A methionine near the C terminus of the target, a ComEA family DNA-binding protein from Cyanophyceae, lies against three phenylalanines of a 63-residue minibinder. The structures and binding effects described here are computed rather than measured, and may be mistaken.

Target: MALAAQLGLTIDVNQATVDDWLRLPGISIRQAQRLERLRQSGVQFYCLEDLAAALGMTPVQLRPLAPVLAFCHYDRDSPITSLPLSLNQATSQQLCTIPGMPLELARAIVWDRLRRGNYRDLADLQVRLQLPPDTIQQLMYYLQP

Starting binder: MKSKKRQEVLKELAKSADPKSRRALSKIRKMKTADEIFRAFLRSRNRSIRFYLRVAFFVAKND

Structure prediction before any mutation:
């Protein structure tokens, strides 16, 4: 799979058809049809773990396919391929890679984490920083506890 | 009120899920509003459960 990715062979997981999925080793027609049905229902996949959950597999089982998978997001007119950032380990520089993330908010997240300790979950983040609902809803796609 | 589309999507996910995930999906299907689903997402720490909640929230919001 690494060589295929180097040659520009990628599968956009959020636009892939059954035929696209069937080009991959280890993907059954039943699995491909499930992924297409979920996509047609409006489901988007943001990382390898999302695919694993959708397929009933572990991320380890899917890791060999990762080099040819692209996680493009079309809900904001800006396709993005990124892994969710750890709420408790991300630097302010990494947080600034989140679309629309203000530098001051990224710094506040890290500062409060250093001052008051790790966040328990995203609800804890929202309460401690008094984040508006629209803000935390946007972050839900890019952060993990 | 629970949408028919949301129930169909969550049932599809449950077909391949392990027993723990099926219990989580059953609980999510009982949630009544997008806000309830979103609040559950914010408090969840499990990756698969967070995925299921995100899917349910998306469908509930766009229903």
């Amino acid at each position: 799979m690494a060589l295929a990715a180097q040659l520009g062979l990628t599968i956009d997981v959020n636009q892939a058809t059954v035929d696209d999925w069937l080009r991959l080793p280890g993907i059954s027609i039943r699995q491909a049809q499930r992924l297409e049905r979920l996509r047609q229902s409006g489901v988007q996949f943001y990382c390898l773990e999302d695919l694993a959950a959708a397929l009933g597999m572990t991320p380890v089982q899917l890791r060999p396919l990762a080099p040819v998978l692209a996680f493009c997001h079309y809900d904001r007119d800006s396709p993005i391929t990124s892994l969710p950032l750890s709420l408790n380990q991300a630097t302010s520089q990494q947080l600034c890679t989140i679309p629309g993330m203000p530098l001051e908010l990224a710094r506040a997240i890290v500062w409060d984490r250093l001052r008051r300790g790790n966040y328990r979950d995203l609800a804890d983040l929202q309460v401690r920083l008094q984040l508006p609902p629209d803000t935390i809803q946007q972050l839900m796609y890019y952060l993990q506890p | 009120m629970k949408s028919k589309k949301r129930q169909e999507v969550l049932k599809e996910l449950a077909k391949s899920a392990d027993p723990k995930s099926r219990r989580a999906l059953s609980k999510i299907r009982k949630m009544k509003t997008a806000d309830e689903i979103f609040r559950a997402f914010l408090r969840s720490r499990n990756r698969s459960i967070r995925f299921y909640l995100r899917v349910a929230f998306f469908v509930a919001k766009n229903d």

That methionine is target M140. Each mutant is built from and compared with the current lead, initially the starting binder. Mutations always refer to the binder.

## Mutant 1

Does R47V/Y52I tend to improve or spoil binding?

Prediction: It tends to spoil it. In helix 4, R47 lies against target E49 and hydrogen-bonds to target Q144; valine keeps only the first contact. Isoleucine loses the hold of Y52 on target A53. Both replacements may be too short.

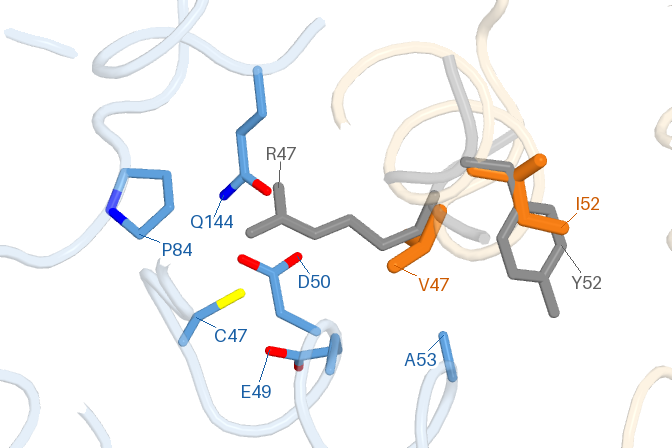
R47V/Y52I near target E49, A53 and Q144, with old side chains gray, new ones orange and target residues blue. Only one of the repeated predictions is pictured each time, with dashes for its possible hydrogen bonds; the text goes by what most predictions agree on, which may be fewer bonds.

## Mutant 2

Should V9Y/E12R/F57L bind worse than the current lead?

Prediction: Yes, worse. In helix 1, Y9 gains a hydrogen bond to target S41, but R12 gives up the salt bridges of E12 to target R34 and R37. In helix 4, L57 keeps target M140 but loses Q137, and the binder shifts. Placing arginine opposite two arginines is a plausible cost.

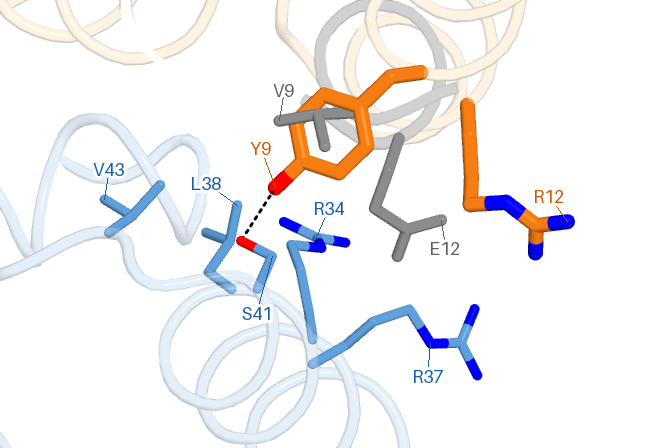
V9Y/E12R with target R34, R37, L38, S41 and V43.

## Mutant 3

Does E12K/S48N favour or disfavour binding?

Prediction: It disfavours binding. K12 makes a backbone hydrogen bond to target R34, but replaces the salt bridges with a positive charge close to target R37. Position 48 in helix 4 only grazes the target either way, so charge reversal is the likelier cause.

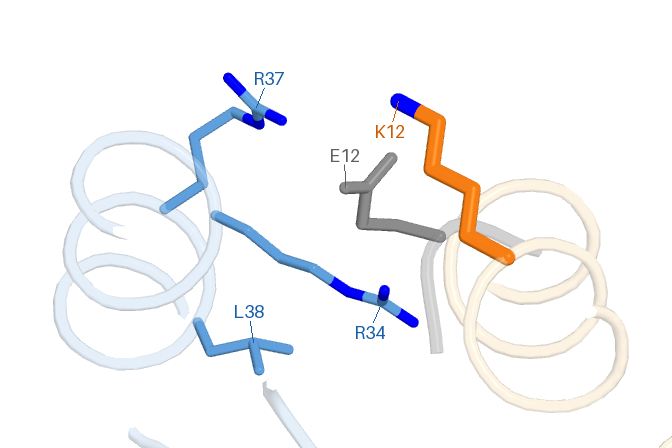
E12K with target R34, R37 and L38.

## Mutant 4

Is F38P/F41M/R50E a neutral change for binding?

Prediction: No, it is highly detrimental. In helix 3, F38 covers target I136, Q137 and M140, and F41 meets target L122 and M140. In helix 4, R50 hydrogen-bonds to the backbone of target L143. None of the replacements keeps a steady contact, and the binder moves. Proline may also distort helix 3.

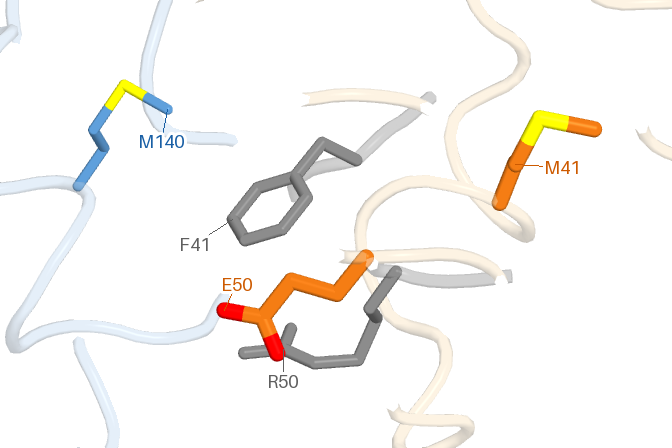
R50E and F41M with target M140, the old binder laid onto the new pose.

## Mutant 5

Is R45E/R54W likely to help or harm binding?

Prediction: It harms it greatly, and no reliable bound arrangement emerges. In the lead, loop residue R45 hydrogen-bonds to the backbone of target R120. R54 in helix 4 forms a salt bridge with target D50 and rests against target Y46, M140 and Y141. Neither replacement offers arginine's positive charge or multiple hydrogen-bond donors, which may explain the loss.

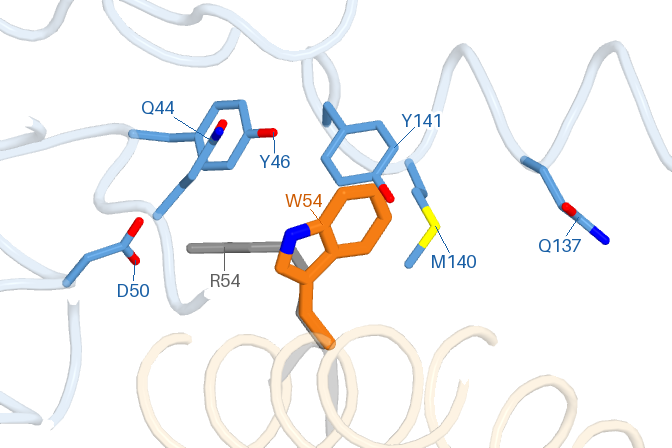
R54W, laid onto the earlier pose, with target Q44, Y46, D50, Q137, M140 and Y141.

## Mutant 6

Would S16P/S48A bind less well than the current lead?

Prediction: No, it should bind better, and both mutations are carried forward. Loop residue 16 loses its hydrogen bond to target R34 and now brushes target G56, while position 48 still just skims target A53. Helix 1 resettles: V9 meets target S41, and E12 leans on target R37 and L38 while losing its salt bridge to R34. Proline may stiffen the loop and alanine may steady helix 4, but neither is tested alone.

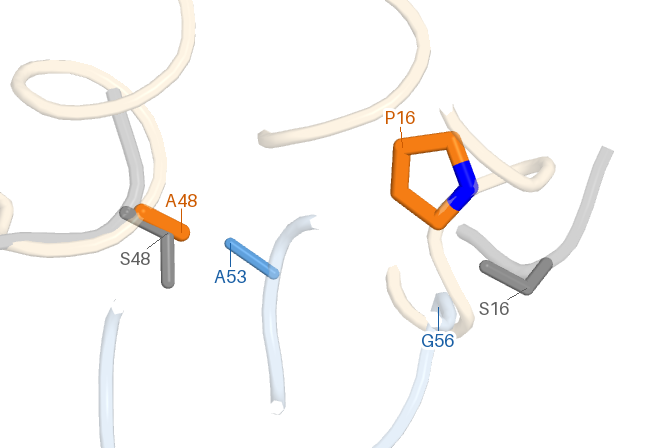
S16P/S48A with target A53 and G56, the old binder laid onto the new pose.

## Mutant 7

Does L13A/F41W/R43H work for or against binding?

Prediction: It works against it. Loop residue L13 sits against target L38 and A54, which alanine hardly reaches, and neighbouring A14 loses its backbone hydrogen bond to target A54. In helix 3, W41 trades target L122 for Y141, and H43 gains target A123. A loosened loop may outweigh those new contacts.

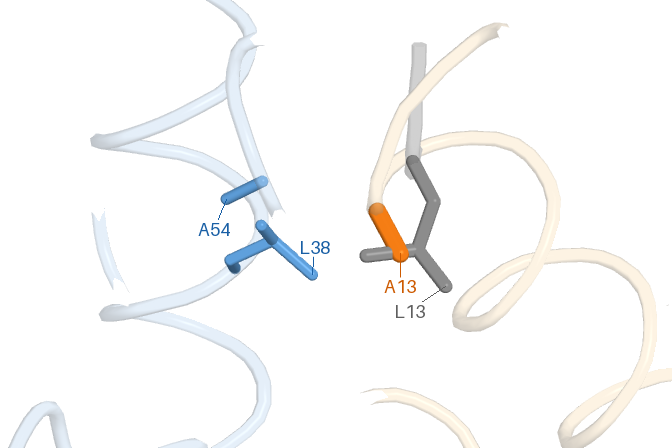
L13A with target L38 and A54.

## Mutant 8

Is A14V/R43K neutral as far as binding goes?

Prediction: No, it is detrimental. V14 keeps alanine's contacts with target R34 and L55 and its backbone hydrogen bond to target A54, and adds target G56. Position 43 remains marginal. The contacts do not explain the result, though branched valine could strain the loop.

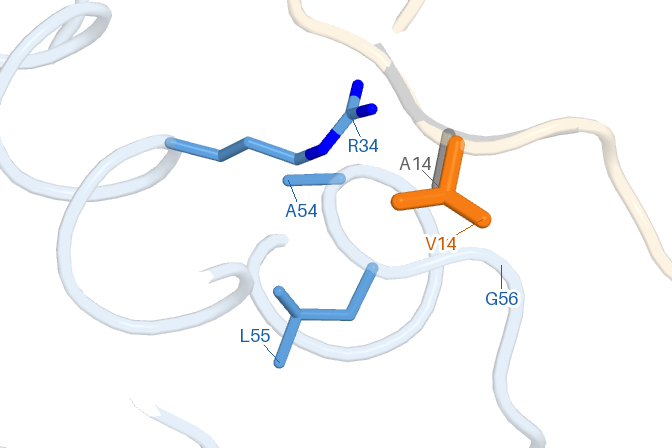
A14V with target R34, A54, L55 and G56.

## Mutant 9

Does F41M/R47H tend to strengthen or weaken binding?

Prediction: It seems to do neither, and the lead stays. M41 keeps target M140 but loses L122. H47 stays against target E49 and hydrogen-bonds to target D50 instead of Q144. Each retains the general character of the original, which may suffice. F41M is tolerated here, so F38P and R50E become the stronger suspects in mutant 4.

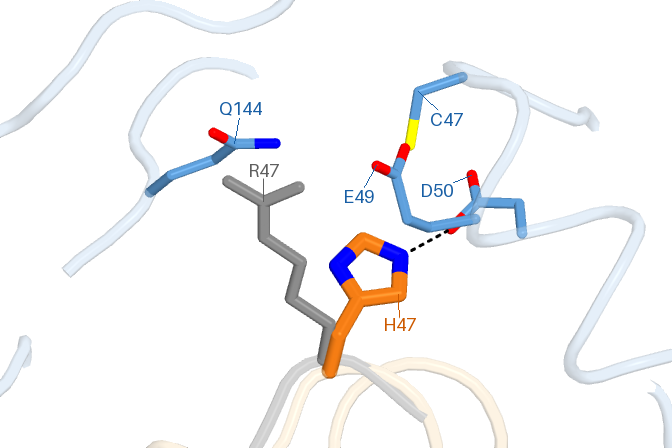
R47H with target C47, E49, D50 and Q144.

## Mutant 10

Should we expect L42M/R43K/F51H to bind worse than the current lead?

Prediction: Yes, far worse, with no dependable placement on the target. In the lead, L42 of helix 3 nestles against target L122, A123 and I136, with backbone hydrogen bonds to the first two, while R43 is peripheral. F51 of helix 4 sits among target V43, F45, D50, A53 and A54. Polar histidine probably suits that largely hydrophobic pocket poorly, although the other mutations may contribute.

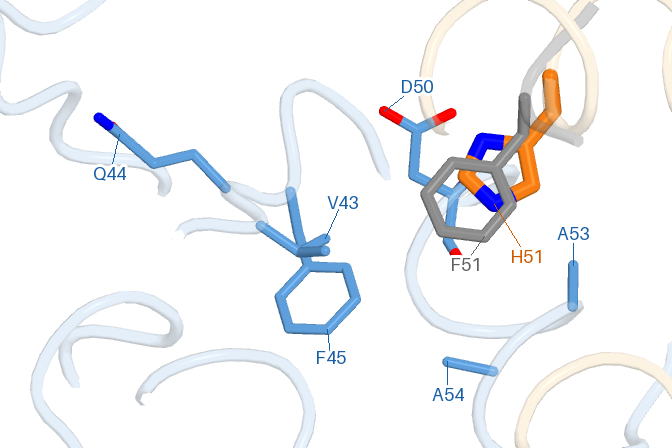
F51H with target V43, Q44, F45, D50, A53 and A54.

## Mutant 11

Does E12I/L42Y favour or disfavour binding?

Prediction: It disfavours binding. I12 lies against target R34, R37 and L38 but cannot form the salt bridge to R37. Y42 adds a hydrogen bond to target Q126, yet leucine's backbone hydrogen bonds disappear. Binder R45, R54 and F57 each lose a contact too, suggesting a poorer overall fit.

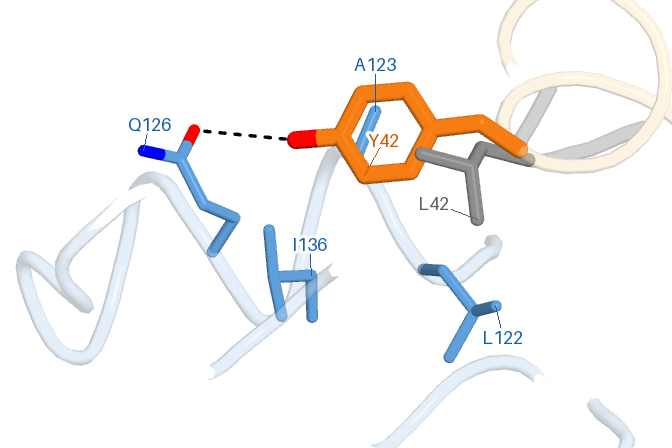
L42Y with target L122, A123, Q126 and I136.

## Mutant 12

Is A14D/R43L/F57Q a neutral change?

Prediction: No, it is detrimental to binding. D14 has no steady contact, forfeiting alanine's backbone hydrogen bond to target A54. L43 gains target A123, while Q57 swaps contact with target Q137 and M140 for a hydrogen bond to Y141. Putting polar groups in two formerly nonpolar positions may be the cost.

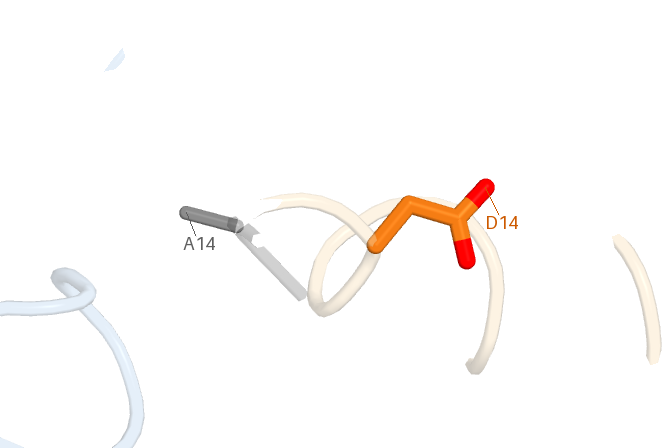
A14D, with the old binder laid onto the new pose and no target residue near enough to draw.

## Mutant 13

Does A48L/Y52E tend to improve or spoil binding?

Prediction: It spoils it badly. L48 now rests on target A53, but E52 loses both tyrosine's contact with that residue and its hydrogen bond to the A53 backbone. Binder L13 and R54 also lose contacts. Glutamate has neither the ring nor the hydroxyl, and the extra leucine bulk apparently does not compensate.

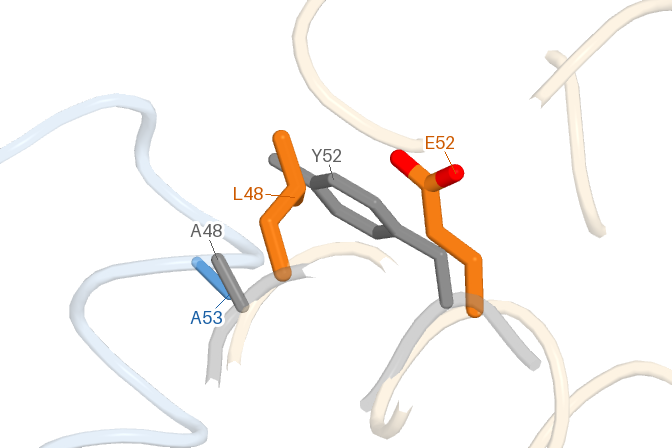
A48L/Y52E with target A53.

## Mutant 14

Should L10M/F58H/V59L bind worse than the current lead?

Prediction: No, it should bind better, and all three mutations are carried forward. In helix 4, H58 keeps phenylalanine's contact with target G42 and adds a hydrogen bond to the backbone of target S41, which L59 now grazes. Position 10 in helix 1 makes no steady contact either way. A ring that can also hydrogen-bond plausibly suits this spot, though its contribution is not isolated.

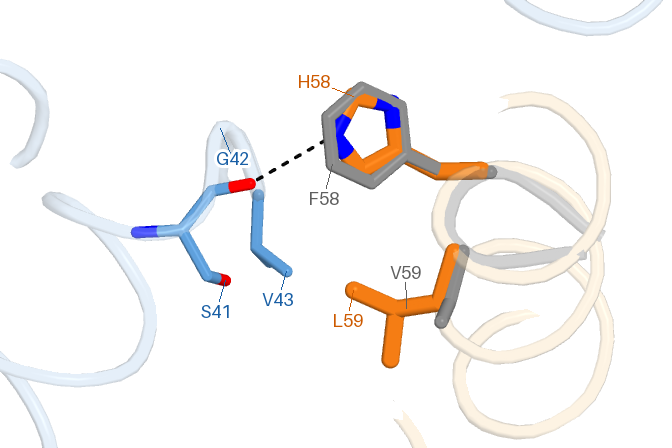
F58H and V59L with target S41, G42 and V43.

## Mutant 15

Does E12F/Y52L work for or against binding?

Prediction: It works strongly against it. F12 still touches target R37 but loses the salt bridge, along with the contacts to target R34 and L38. L52 lets go of target A53, as isoleucine and glutamate do. Hydrophobic bulk seems a poor substitute for these polar interactions.

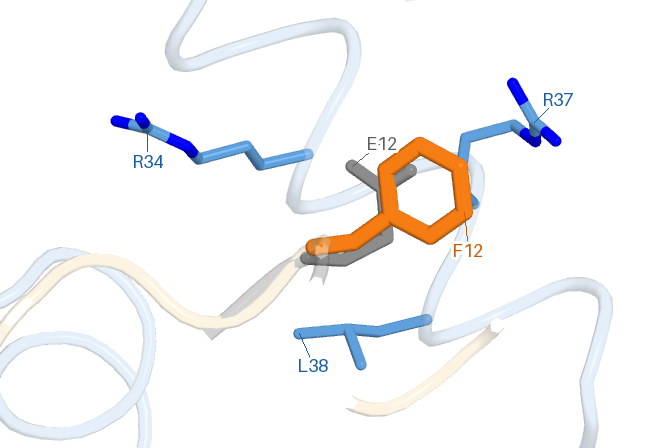
E12F with target R34, R37 and L38.

## Mutant 16

Is K27R/T33S neutral for binding?

Prediction: Yes, about neutral, so the lead is unchanged. Position 27 in helix 2 and position 33 in a loop have no steady target contact before or after, and both substitutions are conservative.

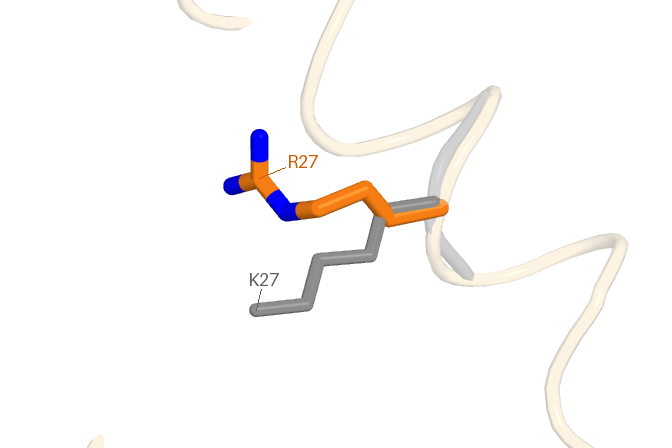
K27R, with no target residue close enough to draw.

## Mutant 17

Is A14L/A17L likely to help or harm binding?

Prediction: It harms it greatly. L17 reaches from the loop to target G56 and M57, but L14 only skims target R34, losing target L55 and the backbone hydrogen bond to A54. Binder V9, E12 and L13 also shed contacts. Larger side chains may prevent this loop from seating closely.

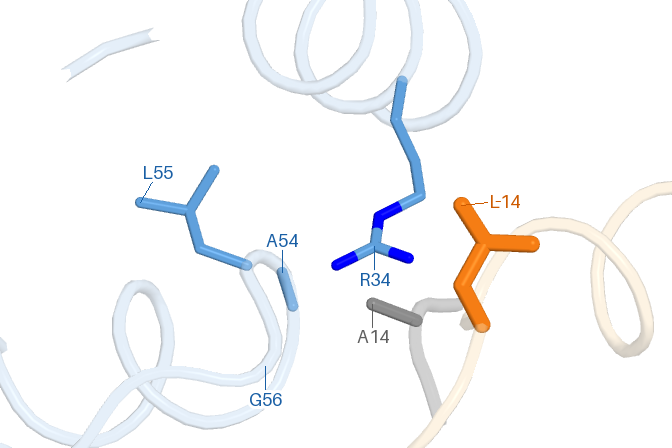
A14L with target R34, A54, L55 and G56.

## What the target wants

The best design is mutant 14, carrying L10M/S16P/S48A/F58H/V59L. It has a confidently modelled interface and is predicted to bind far better than the start.

Final binder: MKSKKRQEVMKELAKPADPKSRRALSKIRKMKTADEIFRAFLRSRNRAIRFYLRVAFHLAKND

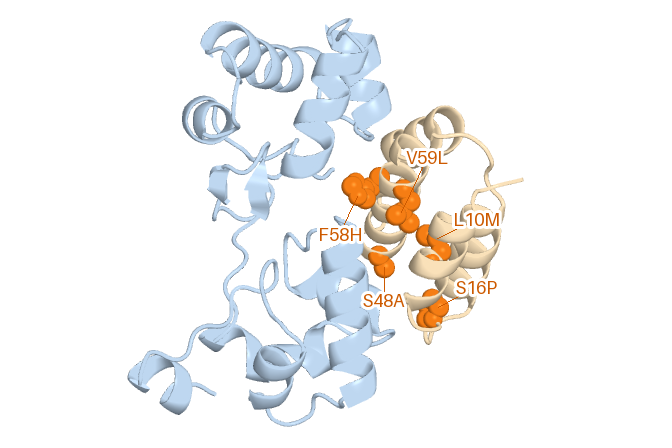
The final complex, with the target pale blue, the binder pale orange and side chains that differ from the start as orange spheres.

Because mutations arrive in groups, preferences at single positions are inferences. The predictions favor hydrophobic binder residues on two patches: F38, F41, L42 and F57 around target L122, I136 and M140, and L13, F51 and V55 around target L38, V43, F45 and A54. Methionine appears acceptable at binder position 41.

Around these patches, they favor binder E12 opposite target R37, R54 opposite target D50, and hydrogen-bond donors facing the target backbone: R45, R50, Y52 and H58. Binder position 47 accepts arginine or histidine. The loop appears best with small A14, alongside P16, and helix 4 accommodates A48.

The predictions argue against reversing the interface charges, enlarging A14, replacing Y52, making F51 polar or putting proline into helix 3. Added side-chain contacts do not appear to repay the loss of a salt bridge or backbone hydrogen bond in several of these mutants, so the predictions favor adding a polar interaction while preserving the existing fit.